# Designing a minibinder against a Bacteroidales clan AA aspartic protease

This site on a clan AA aspartic protease from Bacteroidales poses a mixed chemical problem. An exposed strand offers backbone groups for hydrogen bonding, while the surface around it sets aliphatic and aromatic side chains among serines and charged residues. A binder has to cover the greasy parts while compensating the polar groups for any water they lose.

The target sequence is: MGMTKSVKFKIVDFSEDGYHWLIECHLNGNGFYLVLDTGASRTVIDKNILGDIELEQHPNSLVLGFNSQTDSVSTATLKSFYIGNVEINNFQVAVSDLSFLSSSYYEISGVKIGGVLGCDFLMNYVTSINIKRQRINFKNIGE

The starting design, a 65-residue minibinder, is: SKKYEVLLQMEVRAKGKPPIFLFVWVDIEVEDSGGNEELNEKKAVEKAKKIREEMKKEIERILNQ

Co-folded model of the target and the binder:
């Protein structure tokens, strides 16, 4: 009996210069996109979309931000987080102010992104990515 | 020594291309400044800035060939 779930990713086409793969997400019922980024070892979520979620501070983990700002890394454990129609429970993510990235991306693409979905997610939750069908296949979640 | 994890956030641009946004975690080790956490952190940030500059420079060189 198959328990495998999959979610379609959206392709944003930058003409001759490349593509981004975006995955629709919801957090506490609020929708946004994450860019699938195999170059990101950990998932990073824009703190401006998190609301009143409790943040954990990590003083020996630093961020060197897009505008040369520096800060300690914050993490959050997500509740009511969905990748498409797939609920992801207790996923811990890095949190950063990504307002510069989000604004720049929206001006180029017309799409609101809330961060990047990295290898921590891929290694823990994903079995395969089918490029031709634009689908991400998940491990059996919730077992 | 004192160890830091540093998230490097950078935007790389090349002529005629959309920006490339990179999120790179690096491990940085500095000699402990006698327990001075502020100085240790400053040293780590300076090393991180150098690494990011070199990465950005090299990526831009490749993209603009």
């Amino acid at each position: 009996m198959g328990m495998t779930k999959s979610v379609k990713f959206k392709i944003v086409d930058f003409s001759e210069d490349g593509y981004h793969w975006l995955i629709e997400c919801h957090l506490n019922g609020n929708g946004f996109y994450l860019v699938l980024d195999t170059g990101a070892s950990r998932t990073v979520i824009d703190k401006n979309i998190l609301g009143d979620i409790e943040l954990e501070q990590h003083p020996n983990s630093l961020v060197l931000g897009f505008n040369s700002q520096t800060d300690s890394v914050s993490t959050a454990t997500l509740k009511s987080f969905y990748i498409g129609n797939v609920e992801i429970n207790n996923f811990q993510v890095a949190v950063s102010d990504l307002s510069f990235l989000s604004s720049s991306y929206y001006e180029i693409s017309g799409v609101k992104i809330g961060g990047v979905l990295g290898c921590d997610f891929l290694m823990n939750y994903v079995t395969s990515i089918n490029i031709k069908r634009q689908r991400i296949n998940f491990k059996n979640i919730g077992e | 020594s004192k160890k830091y994890e540093v998230l490097l956030q950078m935007e790389v641009r090349a002529k005629g291309k959309p920006p490339i946004f990179l999120f790179v975690w690096v491990d940085i080790e500095v000699e402990d400044s006698g327990g001075n956490e502020e100085l240790n952190e400053k040293k780590a940030v300076e090393k991180a800035k150098k690494i990011r500059e070199e990465m950005k420079k090299e990526i831009e060189r490749i993209l603009n060939q």

The binder's first strand pairs with the target backbone at Asn60, Leu62 and Leu64. Its second strand lays Phe21, Phe23 and Trp25 across a surface that includes target Val44, Phe66 and Leu101, and its helix rests against target Leu62, Leu64 and Thr70.

All structures and outcomes here are computed predictions, not measurements. Each mutant is made from the best design so far and ranked against it on its predicted interface, and substitutions are always in the binder.

## 1. Met10 to Leu

Met10, on the first strand, only grazes target Phe66. With leucine in its place the design ranks about the same, so methionine stays. Leucine makes the same marginal contact, which suggests that neither side chain contributes much to the interface.

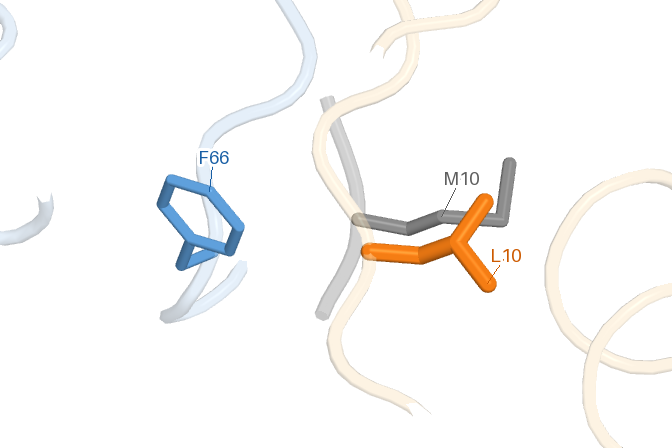
Met10 to Leu beside target Phe66, with the old side chain in gray, the new one in orange and the target in blue. The close-ups each come from a single predicted structure, whose polar contacts are dashed; the discussion ignores those that don't recur across predictions.

## 2. Gln9 to Leu and Arg52 to Lys

Gln9 lies against target Val63, Gly65 and Phe66, and hydrogen bonds to Ser96 and the Phe66 backbone. Arg52 reaches from the binder's helix to bond with target Ser68 and the backbone of Leu64 and Gly65. Changing them to leucine and lysine leaves the rank essentially unchanged, and neither is kept.

Leu9 loses the bonds to target Ser96 and Phe66, while Lys52 retains those to Gly65 and Ser68. The lost bonds appear dispensable in this background, although one substitution could be masking the other.

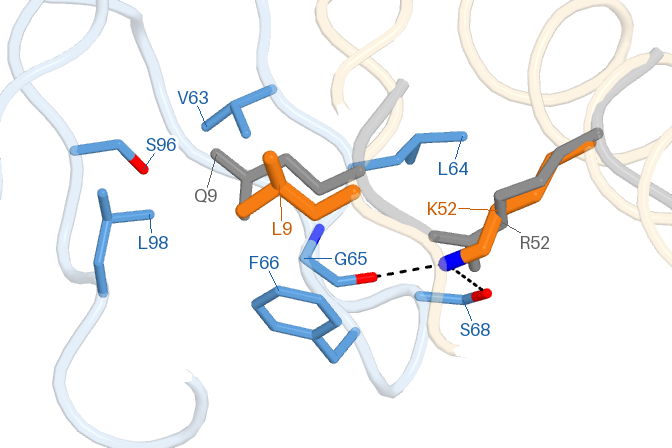
Gln9 to Leu and Arg52 to Lys, with target Val63 through Phe66, Ser68 and Ser96.

## 3. Gln9 to Glu and Phe21 to Tyr

Gln9, the partner of target Ser96 and Phe66, becomes its acidic counterpart. Binder Phe21, which rests on target Phe66, Leu101 and Ser104, gains a hydroxyl. This mutant ranks higher, and both substitutions are carried forward.

Glu9 reproduces the glutamine's contacts. Tyr21 engages more of the target helix, adding Phe100, Tyr105 and a hydrogen bond to Ser104, while binder Pro19 loses touch with target Ile108. Wider helix coverage or a charged hydrogen bond acceptor could each help, and the pair does not separate them.

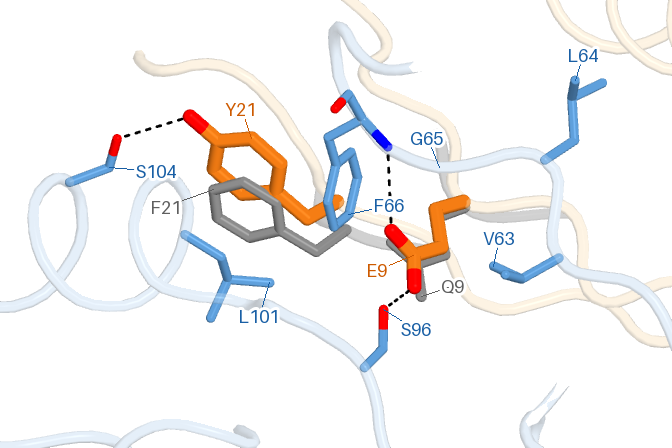
Gln9 to Glu and Phe21 to Tyr, with target Phe66, Ser96, Leu101 and Ser104.

## 4. Phe23 to Leu

Phe23 sits on the second strand among target Val44, Phe66, Leu98, Leu101 and Val116. Leucine here ranks higher and joins the best design so far.

Leu23 keeps all those neighbors except Leu101, and binder Trp25 gains contact with target Val44 and a hydrogen bond to the Arg42 backbone. The smaller side chain probably fills the hydrophobic patch adequately while letting the tryptophan settle in.

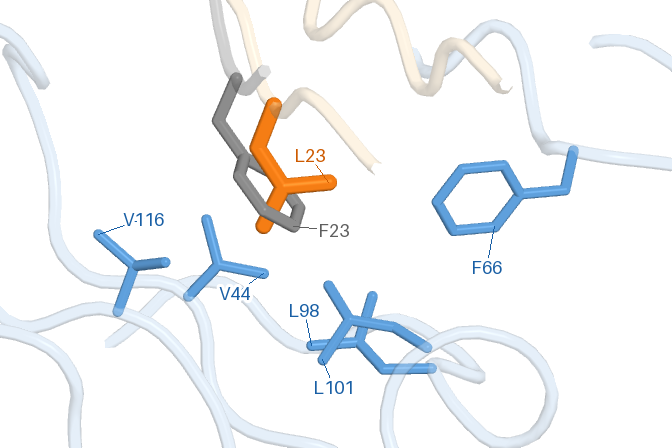
Phe23 to Leu among target Val44, Phe66, Leu98, Leu101 and Val116.

## 5. Val6 to Leu

Val6 leans on target Leu62 from the paired strand. Lengthening it to leucine lowers the rank, so valine remains. Leu6 touches the same residue, and the contacts do not explain the drop. One possibility is that valine, branched at its beta carbon, better supports a strand conformation.

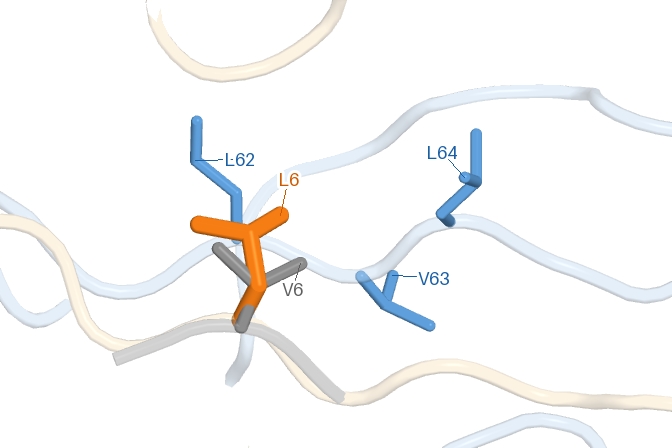
Val6 to Leu alongside target Leu62, Val63 and Leu64.

## 6. Glu5 to Phe

Glu5 forms a salt bridge with target Arg42 and pairs through its backbone with Asn60 and Leu62. The phenylalanine mutant ranks about level and is set aside. Its backbone bonds persist and its ring lies against the arginine, so either the salt bridge is worth little or the aromatic contact makes up for it.

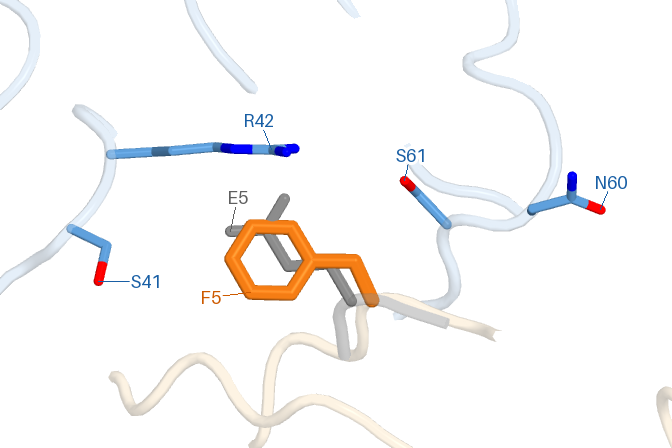
Glu5 to Phe near target Ser41, Arg42, Asn60 and Ser61.

## 7. Glu9 to Ile

Isoleucine replaces the glutamate that hydrogen bonds to target Ser96 and the Phe66 backbone. The design ranks far lower, and Glu9 stays.

Ile9 preserves the strand pairing and still touches target Val63, Gly65 and Phe66, but its side chain cannot hydrogen bond. Covering polar groups without satisfying them is a likely cost. Since leucine is tolerated in place of glutamine in mutant 2, the carboxylate may offer more than the amide, or the surrounding substitutions may matter.

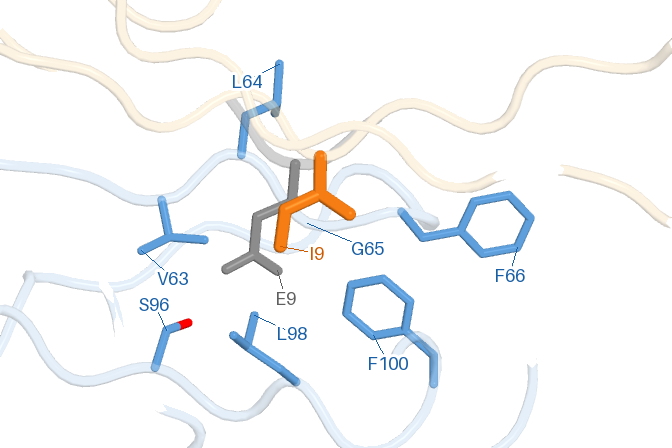
Glu9 to Ile, with target Val63 through Phe66, Ser96, Leu98 and Phe100.

## 8. Leu7 to Phe and Tyr21 to Val

Leu7, which contacts target Val44 and Val63, grows into phenylalanine. Binder Tyr21, against target Phe66, Phe100, Leu101 and Ser104, shrinks to valine. Together they rank far lower and are discarded.

Phe7 keeps the leucine's partners, whereas Val21 reaches only target Phe66 and Leu101. Reduced helix coverage is the more visible explanation, though the bulk of Phe7 could also contribute.

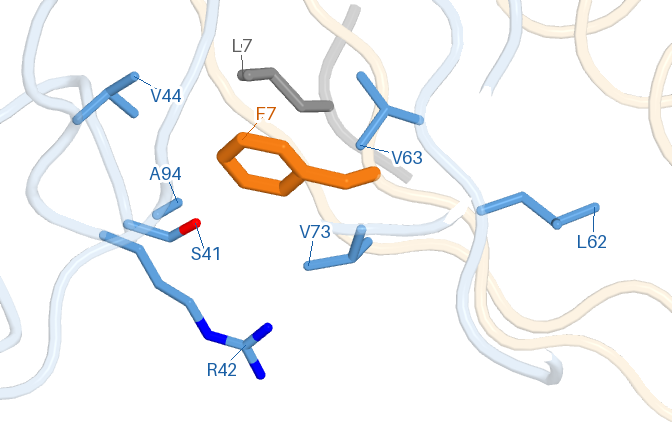
Leu7 to Phe among target Arg42, Val44, Val63, Val73 and Ala94.

## 9. Glu9 to His and Leu23 to Pro

Histidine takes over from Glu9 beside target Ser96 and Phe66, and proline from Leu23 on target Val44, Phe66, Leu98 and Val116. The rank falls steeply, and neither is retained.

His9 bonds to target Ser96 but not the Phe66 backbone, and Pro23 only skims the hydrophobic patch. Proline also lacks a backbone NH and tends to disrupt strands, so either substitution could be responsible.

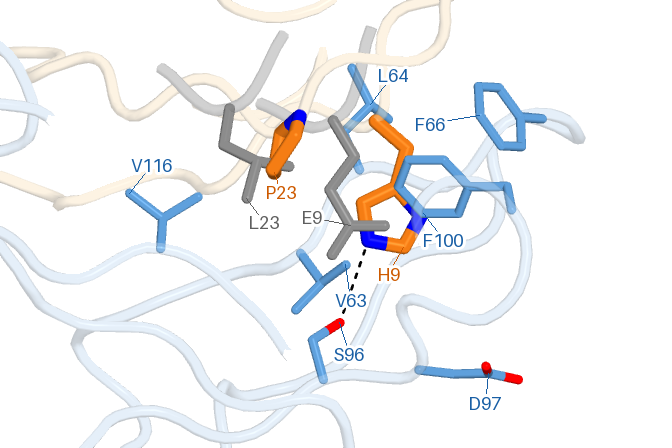
Glu9 to His and Leu23 to Pro, with target Phe66, Ser96, Phe100 and Val116.

## 10. Leu7 to Val and Glu41 to Ala

Leu7 reaches target Val44 and Val63, while Glu41 on the binder's helix brushes target Pro59 and Leu62. Shortening them to valine and alanine gives a much lower rank, so both originals remain.

Val7 no longer reaches target Val44, and binder Trp25 loses target Val73 and its bond to Arg42. Ala41 stays peripheral. Looser packing around position 7 seems the likelier cause, but it is not isolated here.

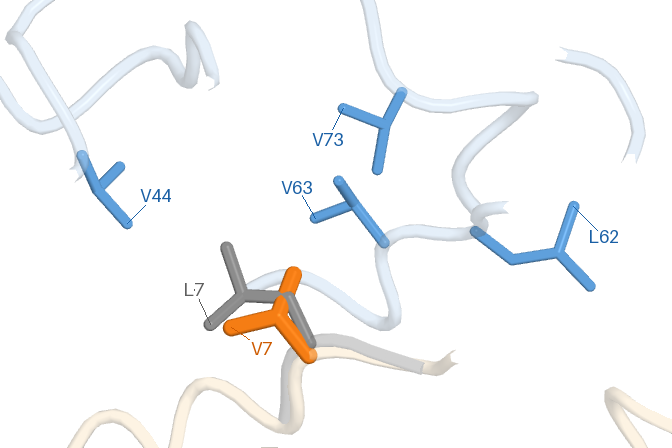
Leu7 to Val beside target Val44, Leu62, Val63 and Val73.

## 11. Tyr4 to Trp

Near the start of the first strand, Tyr4 lies over target Asn60 and Leu62. Tryptophan ranks higher, making this the best design so far.

Trp4 also covers target Ser61, and binder Val45 comes into contact with target Leu62. The broader ring plausibly closes this end of the strand pairing more snugly.

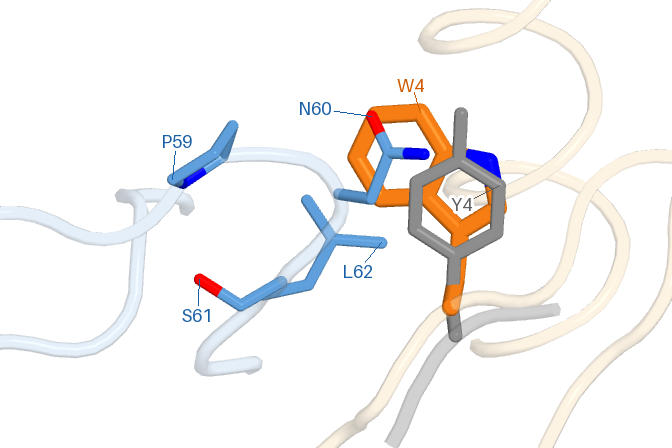
Tyr4 to Trp over target Pro59, Asn60, Ser61 and Leu62.

## 12. Val6 to Leu, beside Trp4

Val6, still against target Leu62, again becomes leucine, now with tryptophan nearby. This time the mutant ranks far lower, and valine is kept.

Leu6 holds the same contact, but binder Trp4 loses target Ser61, and binder Tyr21 and Leu23 lose target Phe100 and Val44, respectively. Other contacts form, so leucine may be shifting how the binder sits, perhaps by crowding the larger ring.

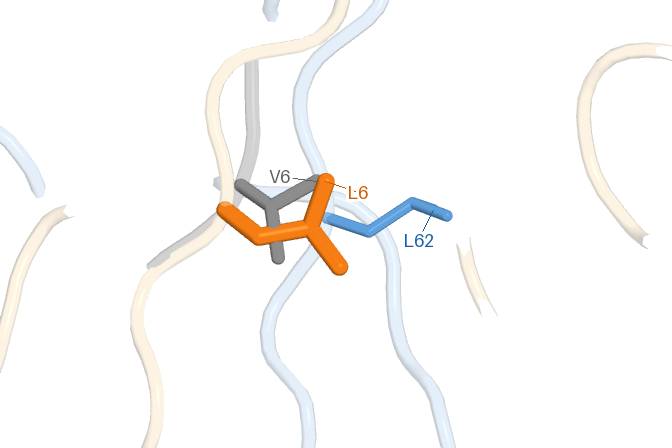
Val6 to Leu against target Leu62.

## 13. Glu9 to Leu

Glu9 runs along target Val63 through Phe66, bonding to Ser96 and the Phe66 backbone. Leucine in its place ranks much lower and is not adopted.

Like isoleucine, it keeps the backbone pairing and forfeits the side-chain hydrogen bonds. That differently branched hydrocarbons fare alike points to the missing carboxylate more than to their shape.

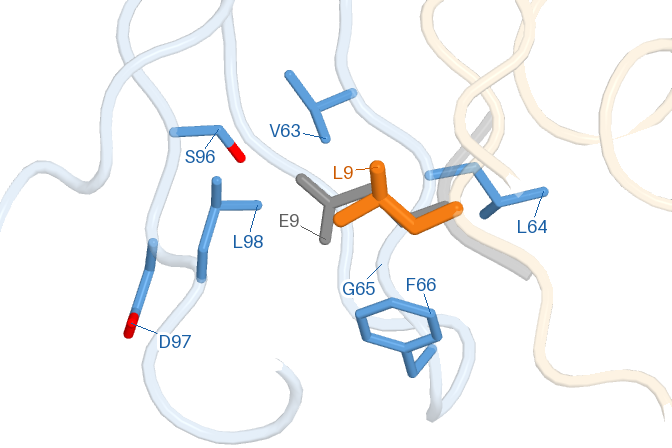
Glu9 to Leu, with target Val63 through Phe66 and Ser96 through Leu98.

## 14. Val45 to Leu

From the binder's helix, Val45 touches target Leu62 and Thr70. Substituting leucine makes little difference to the rank, and valine stays. Leu45 keeps target Thr70 and exchanges Leu62 for Leu64, apparently an even trade of hydrophobic contacts.

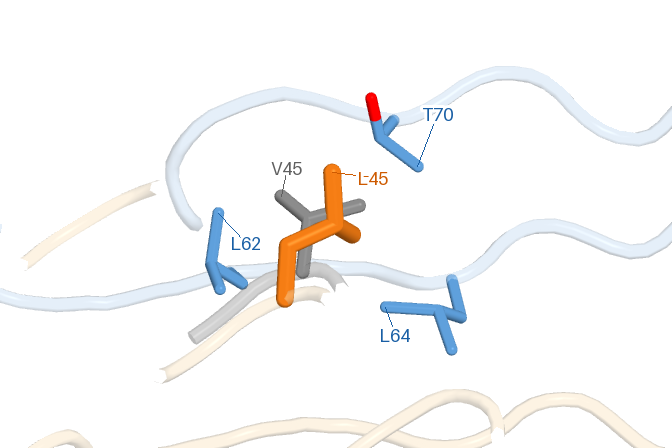
Val45 to Leu near target Leu62, Leu64 and Thr70.

## 15. Tyr21 to Val

Tyr21 now spans target Phe66, Phe100, Leu101, Ser104 and Tyr105. Changing it alone to valine sends the design far lower, so tyrosine remains.

Val21 retains only target Phe66 and Leu101, and binder Glu9 loses its bond to the target's Phe66 backbone. Valine seems too short to bridge the target's loop and helix. This could suffice to explain mutant 8, leaving the effect of Phe7 unknown.

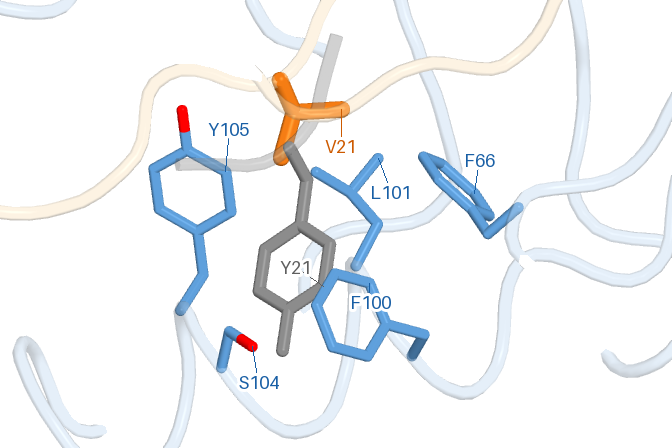
Tyr21 to Val among target Phe66, Phe100, Leu101, Ser104 and Tyr105.

## 16. Glu5 to Ser and Glu9 to Lys

Serine replaces Glu5, the salt bridge partner of target Arg42, and lysine replaces Glu9 beside target Ser96 and Phe66. The combination ranks lower and is dropped.

Ser5 keeps only its backbone pairing. Lys9 bonds to target Ser96 and the Asp97 backbone but no longer to Phe66, and binder Leu23 loses much of its packing. Lysine may partly stand in for glutamate's polar contacts, although the effects of the two substitutions cannot be separated.

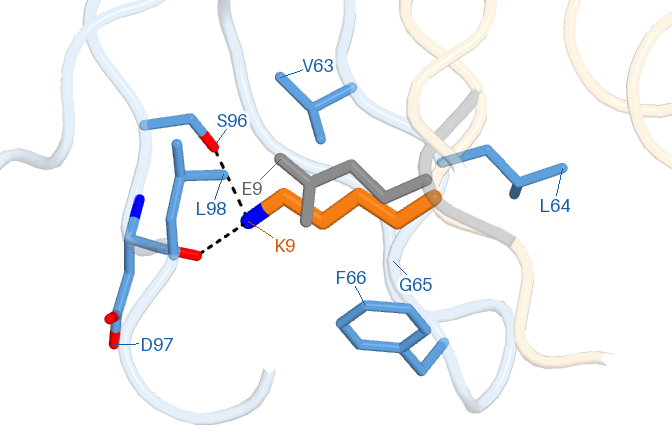
Glu9 to Lys, with target Val63 through Phe66, Ser96, Asp97 and Leu98.

## 17. Glu11 to Gln

Glu11, farther along the first strand, makes only glancing contact with target Phe66. The glutamine mutant ranks much the same and is not carried forward. Gln11 is equally peripheral, suggesting that the charge here matters little.

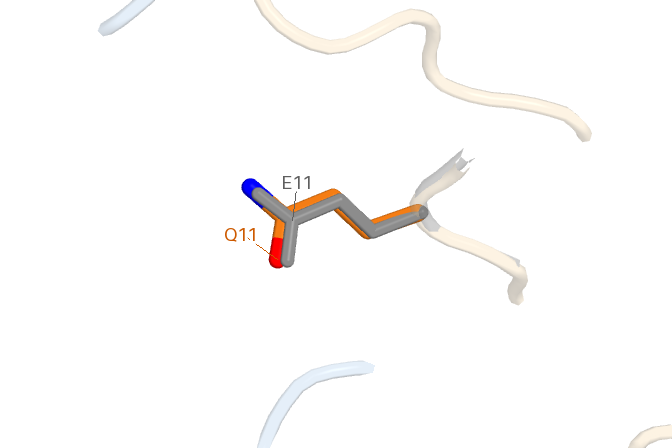
Glu11 to Gln, with no target residue near enough to be drawn.

## 18. Leu8 to Ala

Leu8 rests against target Leu64 across the strand pairing. Trimmed to alanine, it leaves the design ranked far lower, and leucine is retained.

Ala8 hardly reaches target Leu64, and neighboring binder Glu9 loses its bond to target Ser96. The leucine probably both buries hydrophobic surface and steadies the strand.

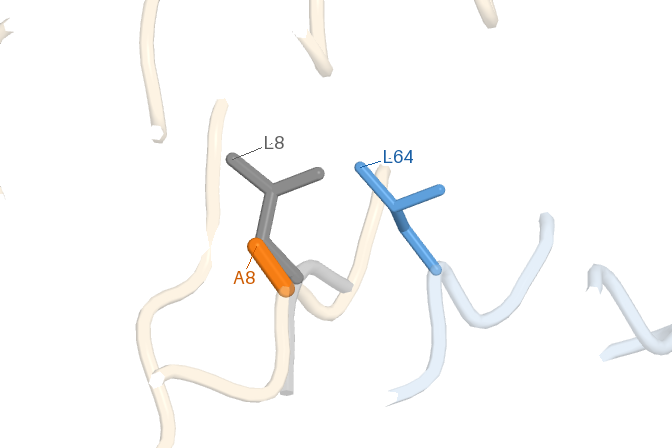
Leu8 to Ala opposite target Leu64.

## The final design and what the target asks for

The overall best is mutant 11, which combines Tyr4 to Trp, Gln9 to Glu, Phe21 to Tyr and Phe23 to Leu. It ranks far higher than the starting design, and its interface is predicted with confidence.

Its sequence is: SKKWEVLLEMEVRAKGKPPIYLLVWVDIEVEDSGGNEELNEKKAVEKAKKIREEMKKEIERILNQ

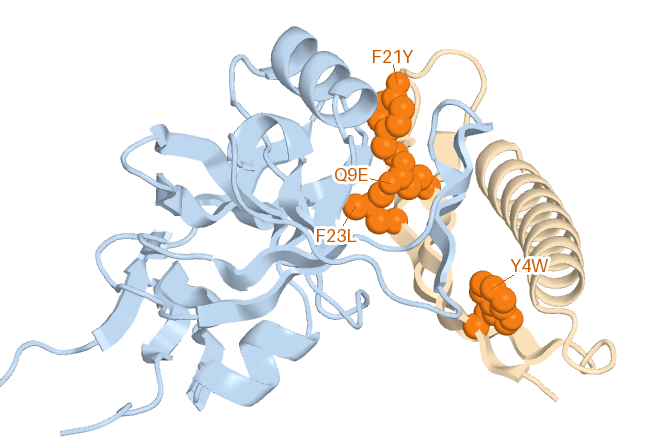
The final complex, with the target in pale blue, the binder in pale orange and the side chains that differ from the start as orange spheres.

The predictions favor a binder strand paired with the target backbone from Asn60 to Leu64 and lined with closely fitted side chains. These are a broad Trp4 and a compact Val6 over target Leu62, Leu7 reaching target Val44, and Leu8 covering target Leu64. At binder position 9 they favor glutamate, bonded to target Ser96 and the Phe66 backbone.

On the second strand they favor an aromatic Tyr21 that spans target Phe66 and the helix. Its hydrogen bond to target Ser104 is absent from the final model, so reach may matter more than the hydroxyl. Leucine is preferred to phenylalanine at binder position 23, beside Trp25, which makes extensive contacts but is never varied. Binder positions 5, 10, 11 and 45 tolerate the single substitutions tried.

For predicted binding, the clearest things to avoid are an aliphatic side chain in place of Glu9, leucine at position 6, and small residues at positions 8 and 21. Valine at 7 and proline at 23 also look unfavorable, though that evidence comes only from paired substitutions.